Minibinder mutations against NusB, worked through one mutant at a time

The target is the transcription antitermination protein NusB.

Target sequence: MSENEHNDKDQRGREPSRRSGPSMADKRRRARRLVLQALYQWQIASSSVSQVEAEFLVDNDMEKVDKEFFRELLRGVTSQVKALDEALTPCIDRKVEDLDPIELSVIRMGAYELINRIDVPYRVAINEAVELTKKFGGTDGHKFVNSVLDKLAPKFREVEINASRSKR

Starting minibinder: MTEIEKIDAQYAAAFQELKKLSAKYEEKRKEYERRGEKEKLAKLEAQYLEASRKIMKHMSELAYQEAEAEQ

The two are predicted to dock like this:
Amino acid sequence: MSENEHNDKDQRGREPSRRSGPSMADKRRRARRLVLQALYQWQIASSSVSQVEAEFLVDNDMEKVDKEFFRELLRGVTSQVKALDEALTPCIDRKVEDLDPIELSVIRMGAYELINRIDVPYRVAINEAVELTKKFGGTDGHKFVNSVLDKLAPKFREVEINASRSKR
Amino acid sequence: MTEIEKIDAQYAAAFQELKKLSAKYEEKRKEYERRGEKEKLAKLEAQYLEASRKIMKHMSELAYQEAEAEQ
């Protein structure tokens, strides 16, 4: 059933009459968007992670969001930011502090997923990061994000990547 | 343009508005910090927090509308 699920995942909302609620993928995509917004605020306002998390949980209706995925990504990225930046540094052509804040937040979140969320397919983690950057990042930022995460993925997802190539 | 695409565009526009507000805040914050203007800095922060939260609540409403449209 993997081939049929793969095709359906690429065309969200095309068949809404068959479902009464959002899929797990939709809830996680909504969570990632909120995490991006929260990470941006955390960078700018010098607010604590706990304060940012609390405000987002109060200010957003979480019914259609994967709340635990939101909490994990926000806490995980911020608590591991030094390790994430160290993993990302060989994949980047400049200093982390010189990156656009949106692009930096996106690659940190993508790196966290690639390293720590084996249940998220590597192509999904990269594609979600690219799509966020297309919507909210600078011109051509999505190409930068794609390049960085493509360089990072083999270090943590080699087995999955090799298995994916065998199915080609 | 679909309803979801319209909502996405509005969300992105609100995020751009937040980025512009944040850039102005950072510029003025650094200026007031350098000059030691503590009362102006406190007022600037209060204004920024109020304005940014309004934008973020609007973004939250748009995210909810998008989730409804995806049903």
């Amino acid at each position: 059933m993997s081939e049929n699920e793969h095709n359906d995942k690429d065309q969200r909302g095309r068949e809404p009459s068959r479902r009464s609620g959002p899929s797990m993928a939709d809830k996680r995509r909504r969570a990632r968007r909120l995490v991006l917004q929260a990470l941006y605020q955390w960078q700018i306002a010098s607010s604590s992670v706990s304060q940012v998390e609390a405000e987002f949980l109060v200010d957003n209706d979480m019914e259609k969001v994967d709340k635990e995925f939101f909490r994990e990504l926000l806490r995980g990225v911020t608590s591991q930011v030094k390790a994430l930046d160290e993993a990302l540094t060989p994949c980047i052509d400049r200093k982390v502090e010189d990156l656009d804040p949106i692009e930096l937040s996106v690659i940190r979140m993508g790196a966290y997923e690639l390293i720590n969320r084996i249940d998220v397919p590597y192509r999904v983690a990269i594609n979600e990061a690219v799509e966020l950057t297309k919507k909210f990042g600078g011109t051509d930022g999505h190409k930068f994000v794609n390049s960085v995460l493509d360089k990072l993925a083999p270090k943590f997802r080699e087995v999955e990547i090799n298995a994916s190539r065998s199915k080609r | 343009m679909t309803e979801i695409e319209k909502i996405d565009a509005q969300y992105a526009a609100a995020f751009q508005e937040l980025k512009k507000l944040s850039a102005k805040y950072e510029e003025k914050r650094k200026e007031y910090e350098r000059r030691g203007e503590k009362e102006k800095l406190a007022k600037l922060e209060a204004q920024y927090l109020e304005a940014s939260r309004k934008i973020m609540k609007h973004m939250s409403e748009l995210a909810y509308q998008e989730a409804e449209a995806e049903q």

Everything below, structures and binding effects alike, comes from computational prediction; none of it was measured in a laboratory.

1. The first mutant carried E66K, with the starting design as the baseline. It ranks far worse, so the baseline stayed as it was. E66 sits late in the binder's second helix, where its negative side chain formed a salt bridge with the target's R33. Lysine reverses that charge. The model gave no reliable placement for K66, so there are no new contacts to read. The likely reason is charge: a positive side chain facing a positive arginine should repel it where the glutamate attracted it.

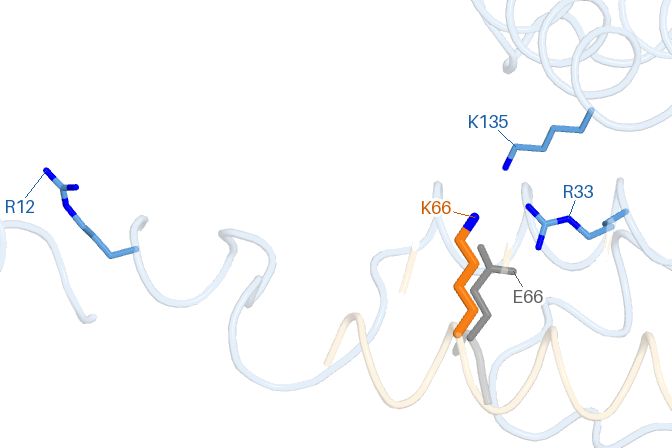
Close-up of E66K with the target's R12, R33 and K135, showing the old side chain in gray, the new one in orange and the target's residues in blue. Here and below, any dashes link polar atoms that lie close in one sampled model; the discussion ignores those that don't recur across predictions.

2. Next came S22T, on the same baseline. Predicted affinity decreases sharply, and the mutation was dropped. S22 lies in the binder's first helix, against the ring of the target's Y40. Threonine keeps the hydroxyl and adds only a methyl group, yet the model no longer placed the residue with confidence. Since polarity hardly changes, the added bulk is the likelier problem, though with no dependable pose that remains an inference.

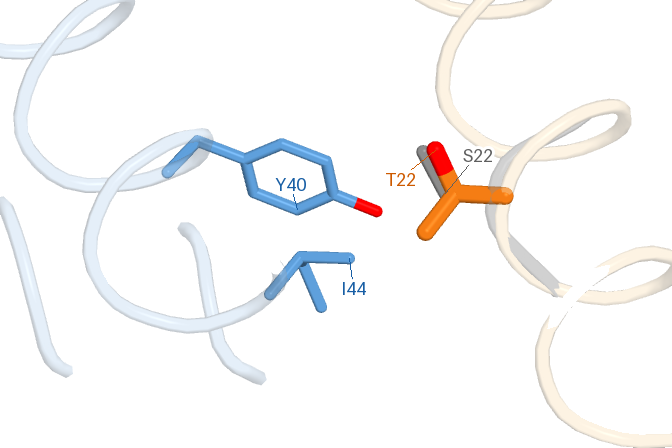
Close-up of S22T beside the target's Y40 and I44.

3. The third mutant was Q71E, at the last residue of the binder, in the loop after helix 2. It ranks better than the baseline and became the new one. Q71 had only grazed the target's G21, P22 and K64. In the mutant, E71 forms salt bridges with the target's R30 and K64. A plausible reading is that a negative charge suits this spot because two positive side chains are within its reach, while neutral glutamine could offer them no charge pairing.

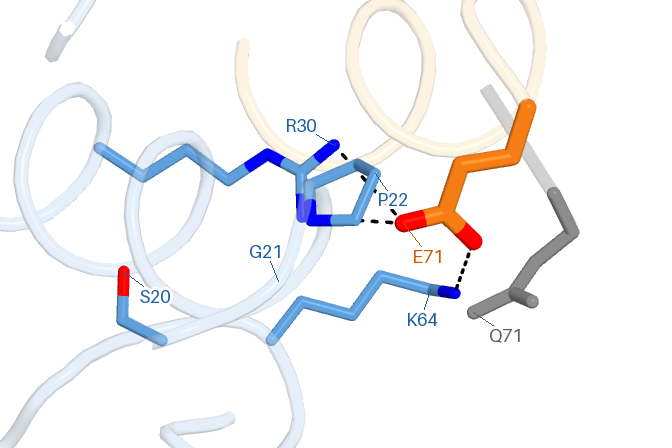
Close-up of Q71E with the target's S20, G21, P22, R30 and K64.

4. E71L then changed that same terminal residue again. Predicted binding is reduced, so E71 was kept. Leucine lost both salt bridges, to the target's R30 and K64. What it had instead was contact with the target's G21 and K64, plus a hydrogen bond between its own backbone and that of the target's R19. Some contacts also shifted elsewhere in the interface, but the lost charge pairing is the simplest explanation: a greasy side chain cannot replace it next to R30 and K64.

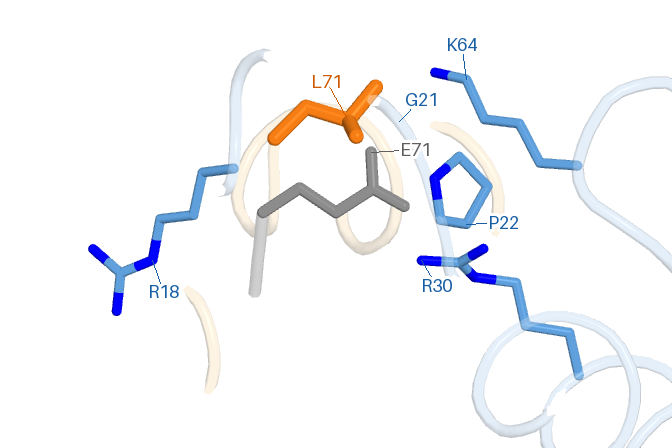
Close-up of E71L with the target's R18, G21, P22, R30 and K64.

5. With K19A, in the binder's first helix, predicted binding is essentially unchanged, and the baseline was not replaced. K19 had made only marginal contact with the target's Y40, I102 and F136, and A19 still grazes Y40. Elsewhere, the binder's D8, F15 and S22 each picked up a contact, while its Y64 and E68 lost theirs with the target's K64. The lysine probably had little to lose here, since its contacts in this baseline were so slight.

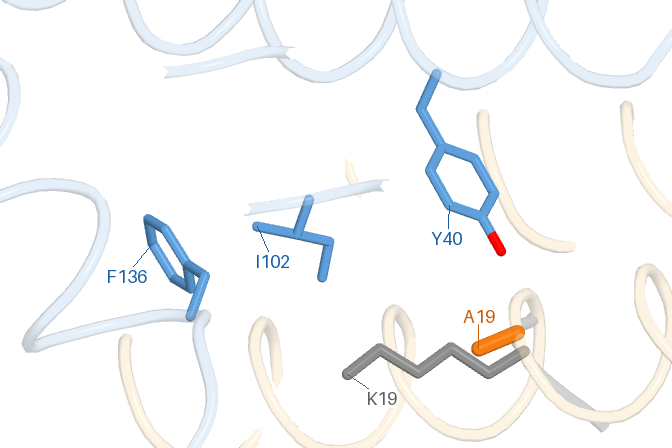
Close-up of K19A with the target's Y40, I102 and F136.

6. Y64Q, in the second helix, also ranks about level with the baseline and was not carried forward. The binder's Y64 had rested against the target's D61 and K64; Q64 keeps only the contact with D61. Around it, the binder's E66 lost a salt bridge with the target's K135, while F15, K19 and S22 gained contacts. The model seems not to depend on the aromatic ring at this position, perhaps because polar glutamine can still sit beside D61.

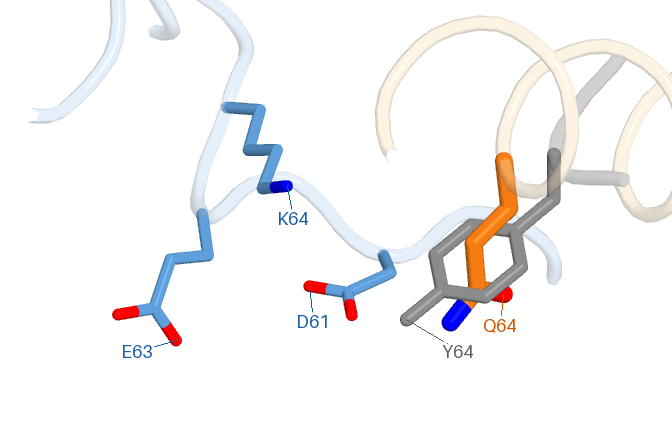
Close-up of Y64Q with the target's D61, E63 and K64.

7. F15Y adds a single hydroxyl group to a phenylalanine in the first helix. It is computed to be strongly unfavorable, and F15 was retained. In the baseline, the F15 ring lay against the target's Y40 and I102. The model did not settle on a trustworthy position for Y15, so its new contacts are unknown. One inference is that the extra polar group fits poorly where a purely nonpolar ring had been touching an aromatic and an aliphatic side chain.

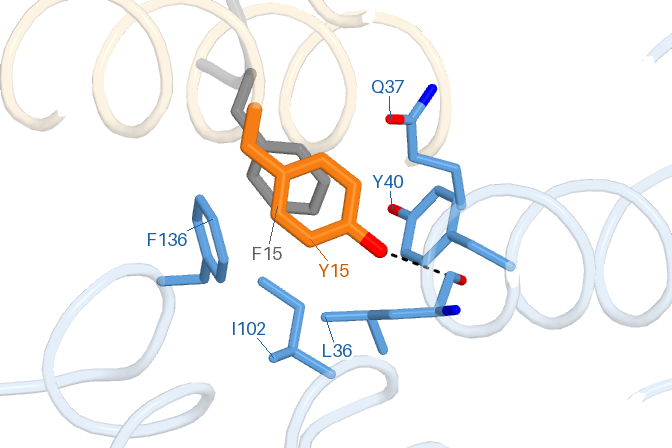
Close-up of F15Y with the target's L36, Q37, Y40, I102 and F136.

8. S22M returned to the first-helix serine. This mutant ranks far worse, and the baseline stood. The contacts alone would not have suggested it: S22 had only brushed the target's Y40 and I44, whereas M22 sits firmly against both. The binder's K19 even gained a salt bridge with the target's D100, although L18 lost its contact with Y40 and R53 its contact with E55. Methionine is much larger than serine, so crowding is a reasonable guess, but the listed contacts do not prove it.

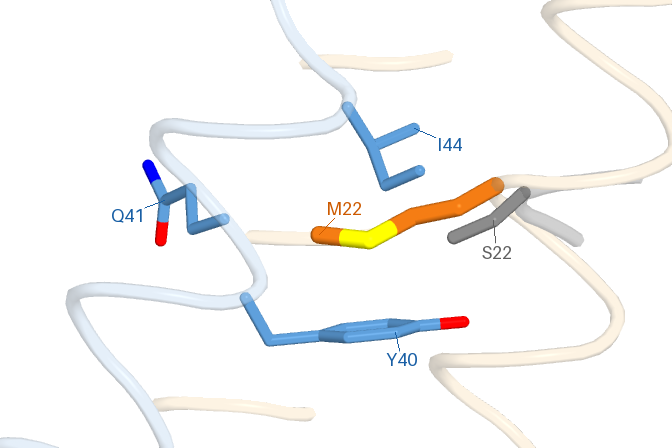
Close-up of S22M with the target's Y40, Q41 and I44.

9. This mutant combined two mutations, F15A in the first helix and E66V in the second. Predicted affinity decreases by a large margin, and neither was kept. F15 had covered the target's Y40 and I102, and E66 had formed salt bridges with the target's R33 and K135. Neither replacement was placed confidently. Alanine removes the aromatic ring and valine removes the negative charge, so either loss could be to blame; the combined result cannot divide the damage between them.

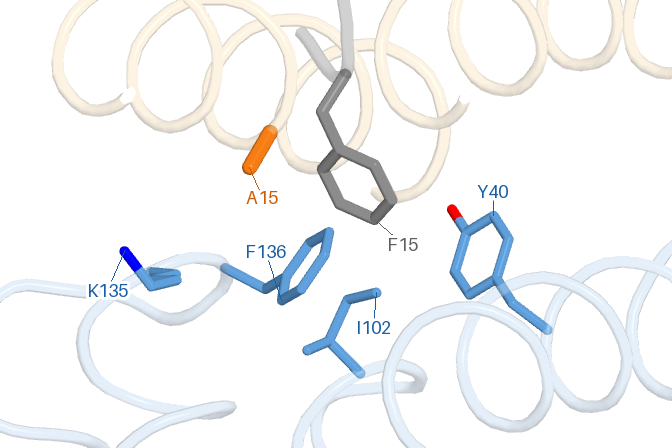
Close-up of F15A with the target's Y40, I102, K135 and F136.

10. S60A, in the second helix, is computed to be favorable and became the new baseline. S60 had formed a hydrogen bond with the target's N60; A60 simply rests against that residue. The binder's F15, K19 and S22 gained contacts with the target's L36, I102 and Y40, while Y64, E66 and E68 each lost one. The contacts do not clearly explain the gain. They suggest only that the serine's hydrogen bond was dispensable in the model, and that a small nonpolar side chain is acceptable beside N60.

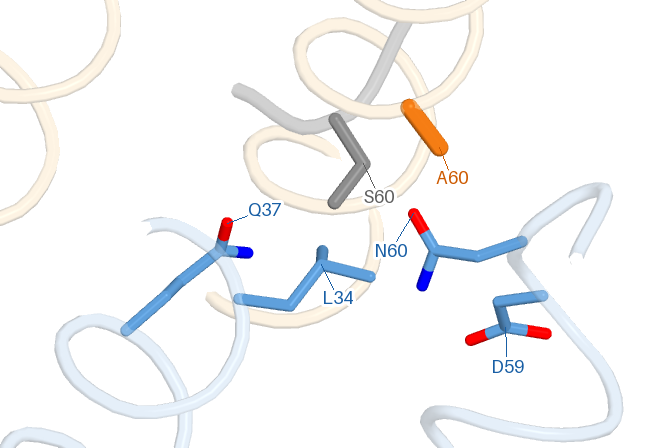
Close-up of S60A with the target's L34, Q37, D59 and N60.

11. S22D put a negative charge on the first helix. It ranks far worse than the baseline, so S22 remained. The serine had been touching the target's Y40 and I44. No dependable pose was found for D22, leaving the new contacts unknown. Aspartate is both larger than serine and charged, and neither property looks well matched to a tyrosine ring and an isoleucine.

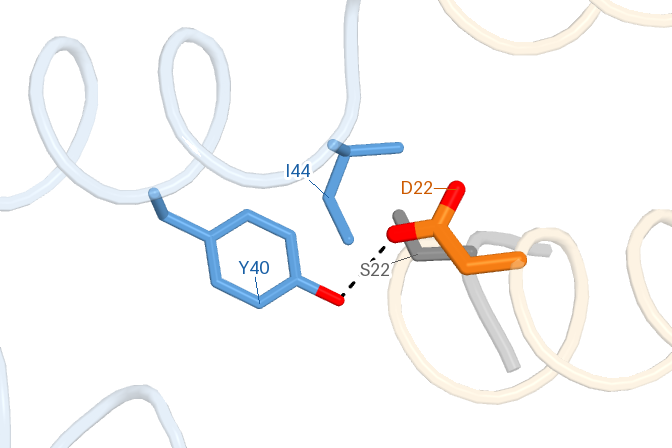
Close-up of S22D with the target's Y40 and I44.

12. E66Y tested an aromatic residue late in the second helix. Predicted binding is much reduced, and E66 was kept. The salt bridge between E66 and the target's R33 disappeared, and Y66 made only faint contact with the target's R33 and K135. The binder's F15 gained a contact with the target's Q37, which evidently did not compensate. The probable cause is the loss of negative charge beside two positive target residues.

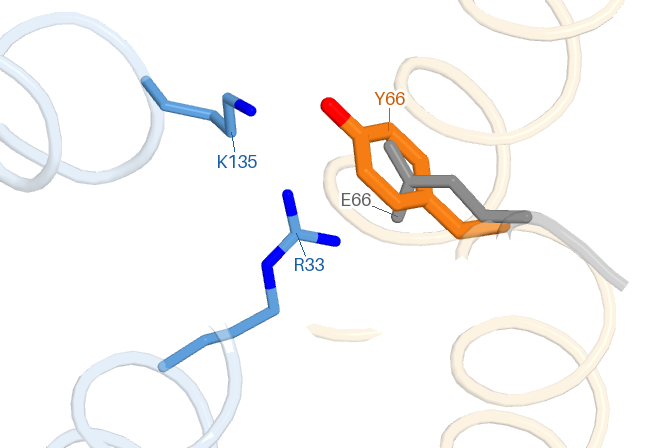
Close-up of E66Y with the target's R33 and K135.

13. Y11E, in the first helix, leaves predicted binding about the same, so the baseline did not change. Y11 had rested against the target's R33 and F136 and formed a hydrogen bond with Q37. E11 still touches R33 and F136, but it exchanges the hydrogen bond for salt bridges with the target's R33 and K135. Meanwhile the binder's D8 lost its own salt bridge with R33, and F15 and K19 each lost a contact. The new charge pairing may have been offset by those losses.

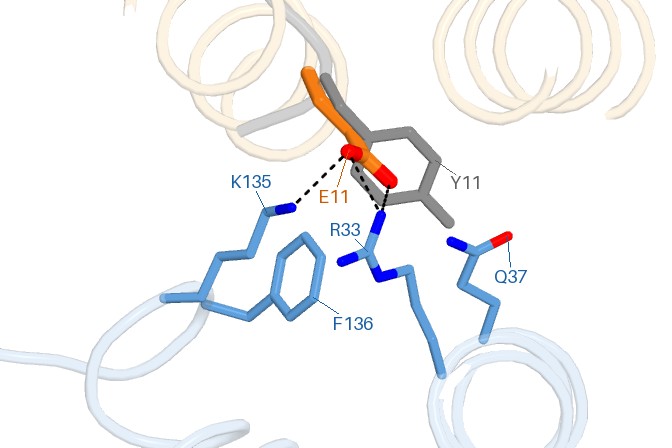
Close-up of Y11E with the target's R33, Q37, K135 and F136.

14. M56N, in the second helix, ranks better and was carried forward as the new baseline. M56 had lain against the target's Q37, Q41 and F56. N56 instead forms hydrogen bonds with both Q37 and Q41. The binder's F15 also gained a contact with Q37, and Y48 one with the target's A45. Polarity offers a sensible explanation: the two glutamines can hydrogen-bond with an asparagine side chain, but not with that of methionine.

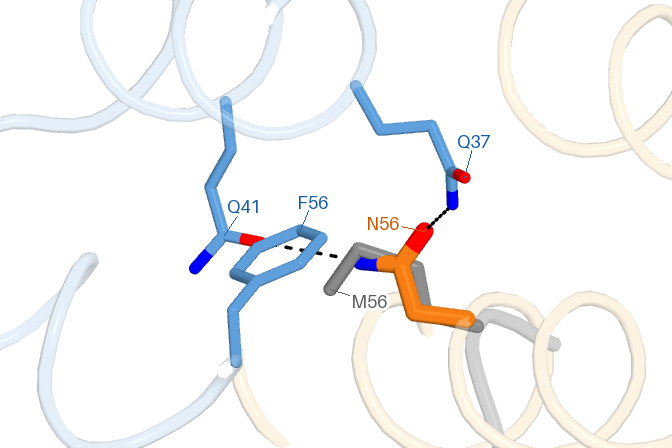
Close-up of M56N with the target's Q37, Q41 and F56.

15. Two second-helix mutations came together here, E45H and Y64K. Predicted affinity increases, and the pair became the new baseline. E45 had hydrogen-bonded to the target's S46, through both its side chain and its backbone; H45 hydrogen-bonds to the backbone of the target's A45. The binder's Y64 had rested against the target's D61, which K64 only grazes. F15 lost its contact with Y40, and E68 its salt bridge with the target's K64. The contacts do not account for the improvement, nor do they show which mutation produced it.

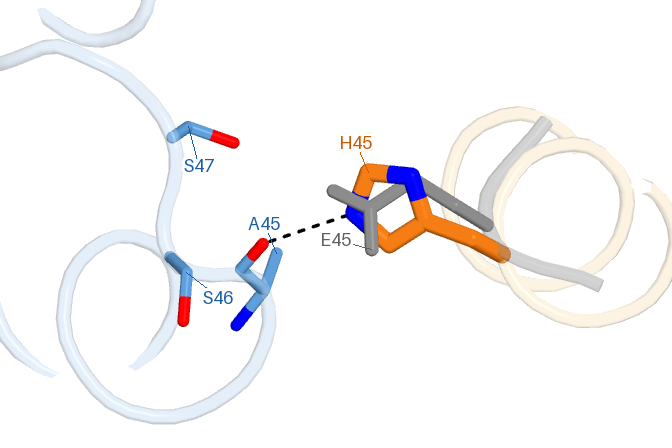
Close-up of E45H with the target's A45, S46 and S47.

16. The last mutant paired L18Y in the first helix with A60K in the second. It ranks far worse, and both were rejected. Locally the new contacts look attractive: Y18 still touches the target's Y40 and adds a hydrogen bond with Q41, while K60 forms a salt bridge with D59 and a hydrogen bond to the backbone of E55. Elsewhere, however, the binder's S22, H45 and S52 lost hydrogen bonds with the target's Y40, A45 and Q41. Both side chains are larger than those they replaced, which may have disturbed the fit, but the two effects cannot be separated.

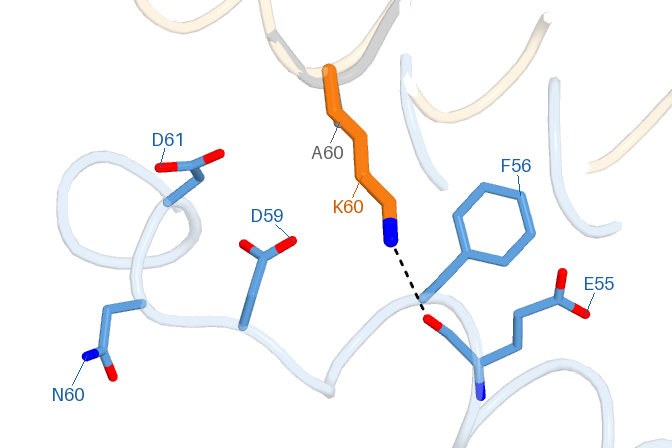
Close-up of A60K with the target's E55, F56, D59, N60 and D61.

The overall best is therefore the baseline from mutant 15, carrying Q71E, S60A, M56N, E45H and Y64K. It is predicted to bind far better than the starting design.

Final design: MTEIEKIDAQYAAAFQELKKLSAKYEEKRKEYERRGEKEKLAKLHAQYLEASRKINKHMAELAKQEAEAEE

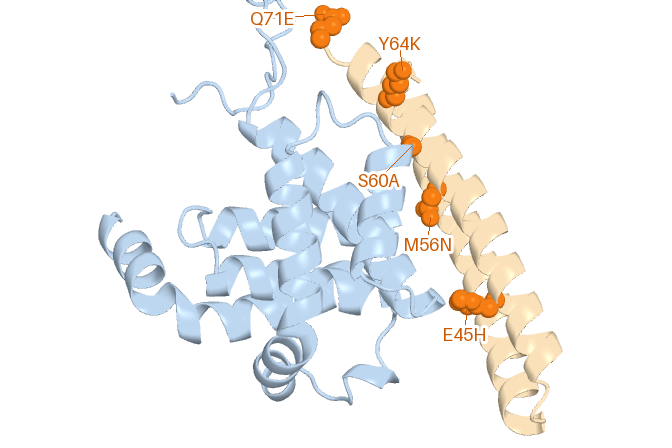
The whole final complex, with the target in pale blue, the binder in pale orange and the side chains that differ from the start as orange spheres.

So what does this NusB surface want from a binder? The predictions favor a small serine at position 22, against the target's Y40 and I44: threonine, methionine and aspartate, all larger, each ranked far worse. They favor phenylalanine at 15, near L36, Q37, I102 and F136. Tyrosine failed there on its own, while alanine was tested only alongside E66V.

Negative charge is favored where the target is positive. Glutamate at 66 faces R33, and both lysine and tyrosine were far worse there; valine was tested only with F15A. Glutamate at 71 suits R30 and K64 better than glutamine or leucine did. At 56, polar asparagine is preferred to methionine beside Q37 and Q41. At 60, alanine outranked serine next to N60, and the one larger residue tried there, lysine, appeared only in a poor pair with L18Y.

Other positions look more forgiving. Y11E, K19A and Y64Q each left the prediction about level. Histidine at 45 and lysine at 64 are favored as a pair, with their separate contributions unknown.

The things to avoid are added bulk at 22, loss of negative charge at 66, and trust in a contact count alone. S22M and the L18Y and A60K pair both gained plausible contacts at the mutated positions and still ranked far worse.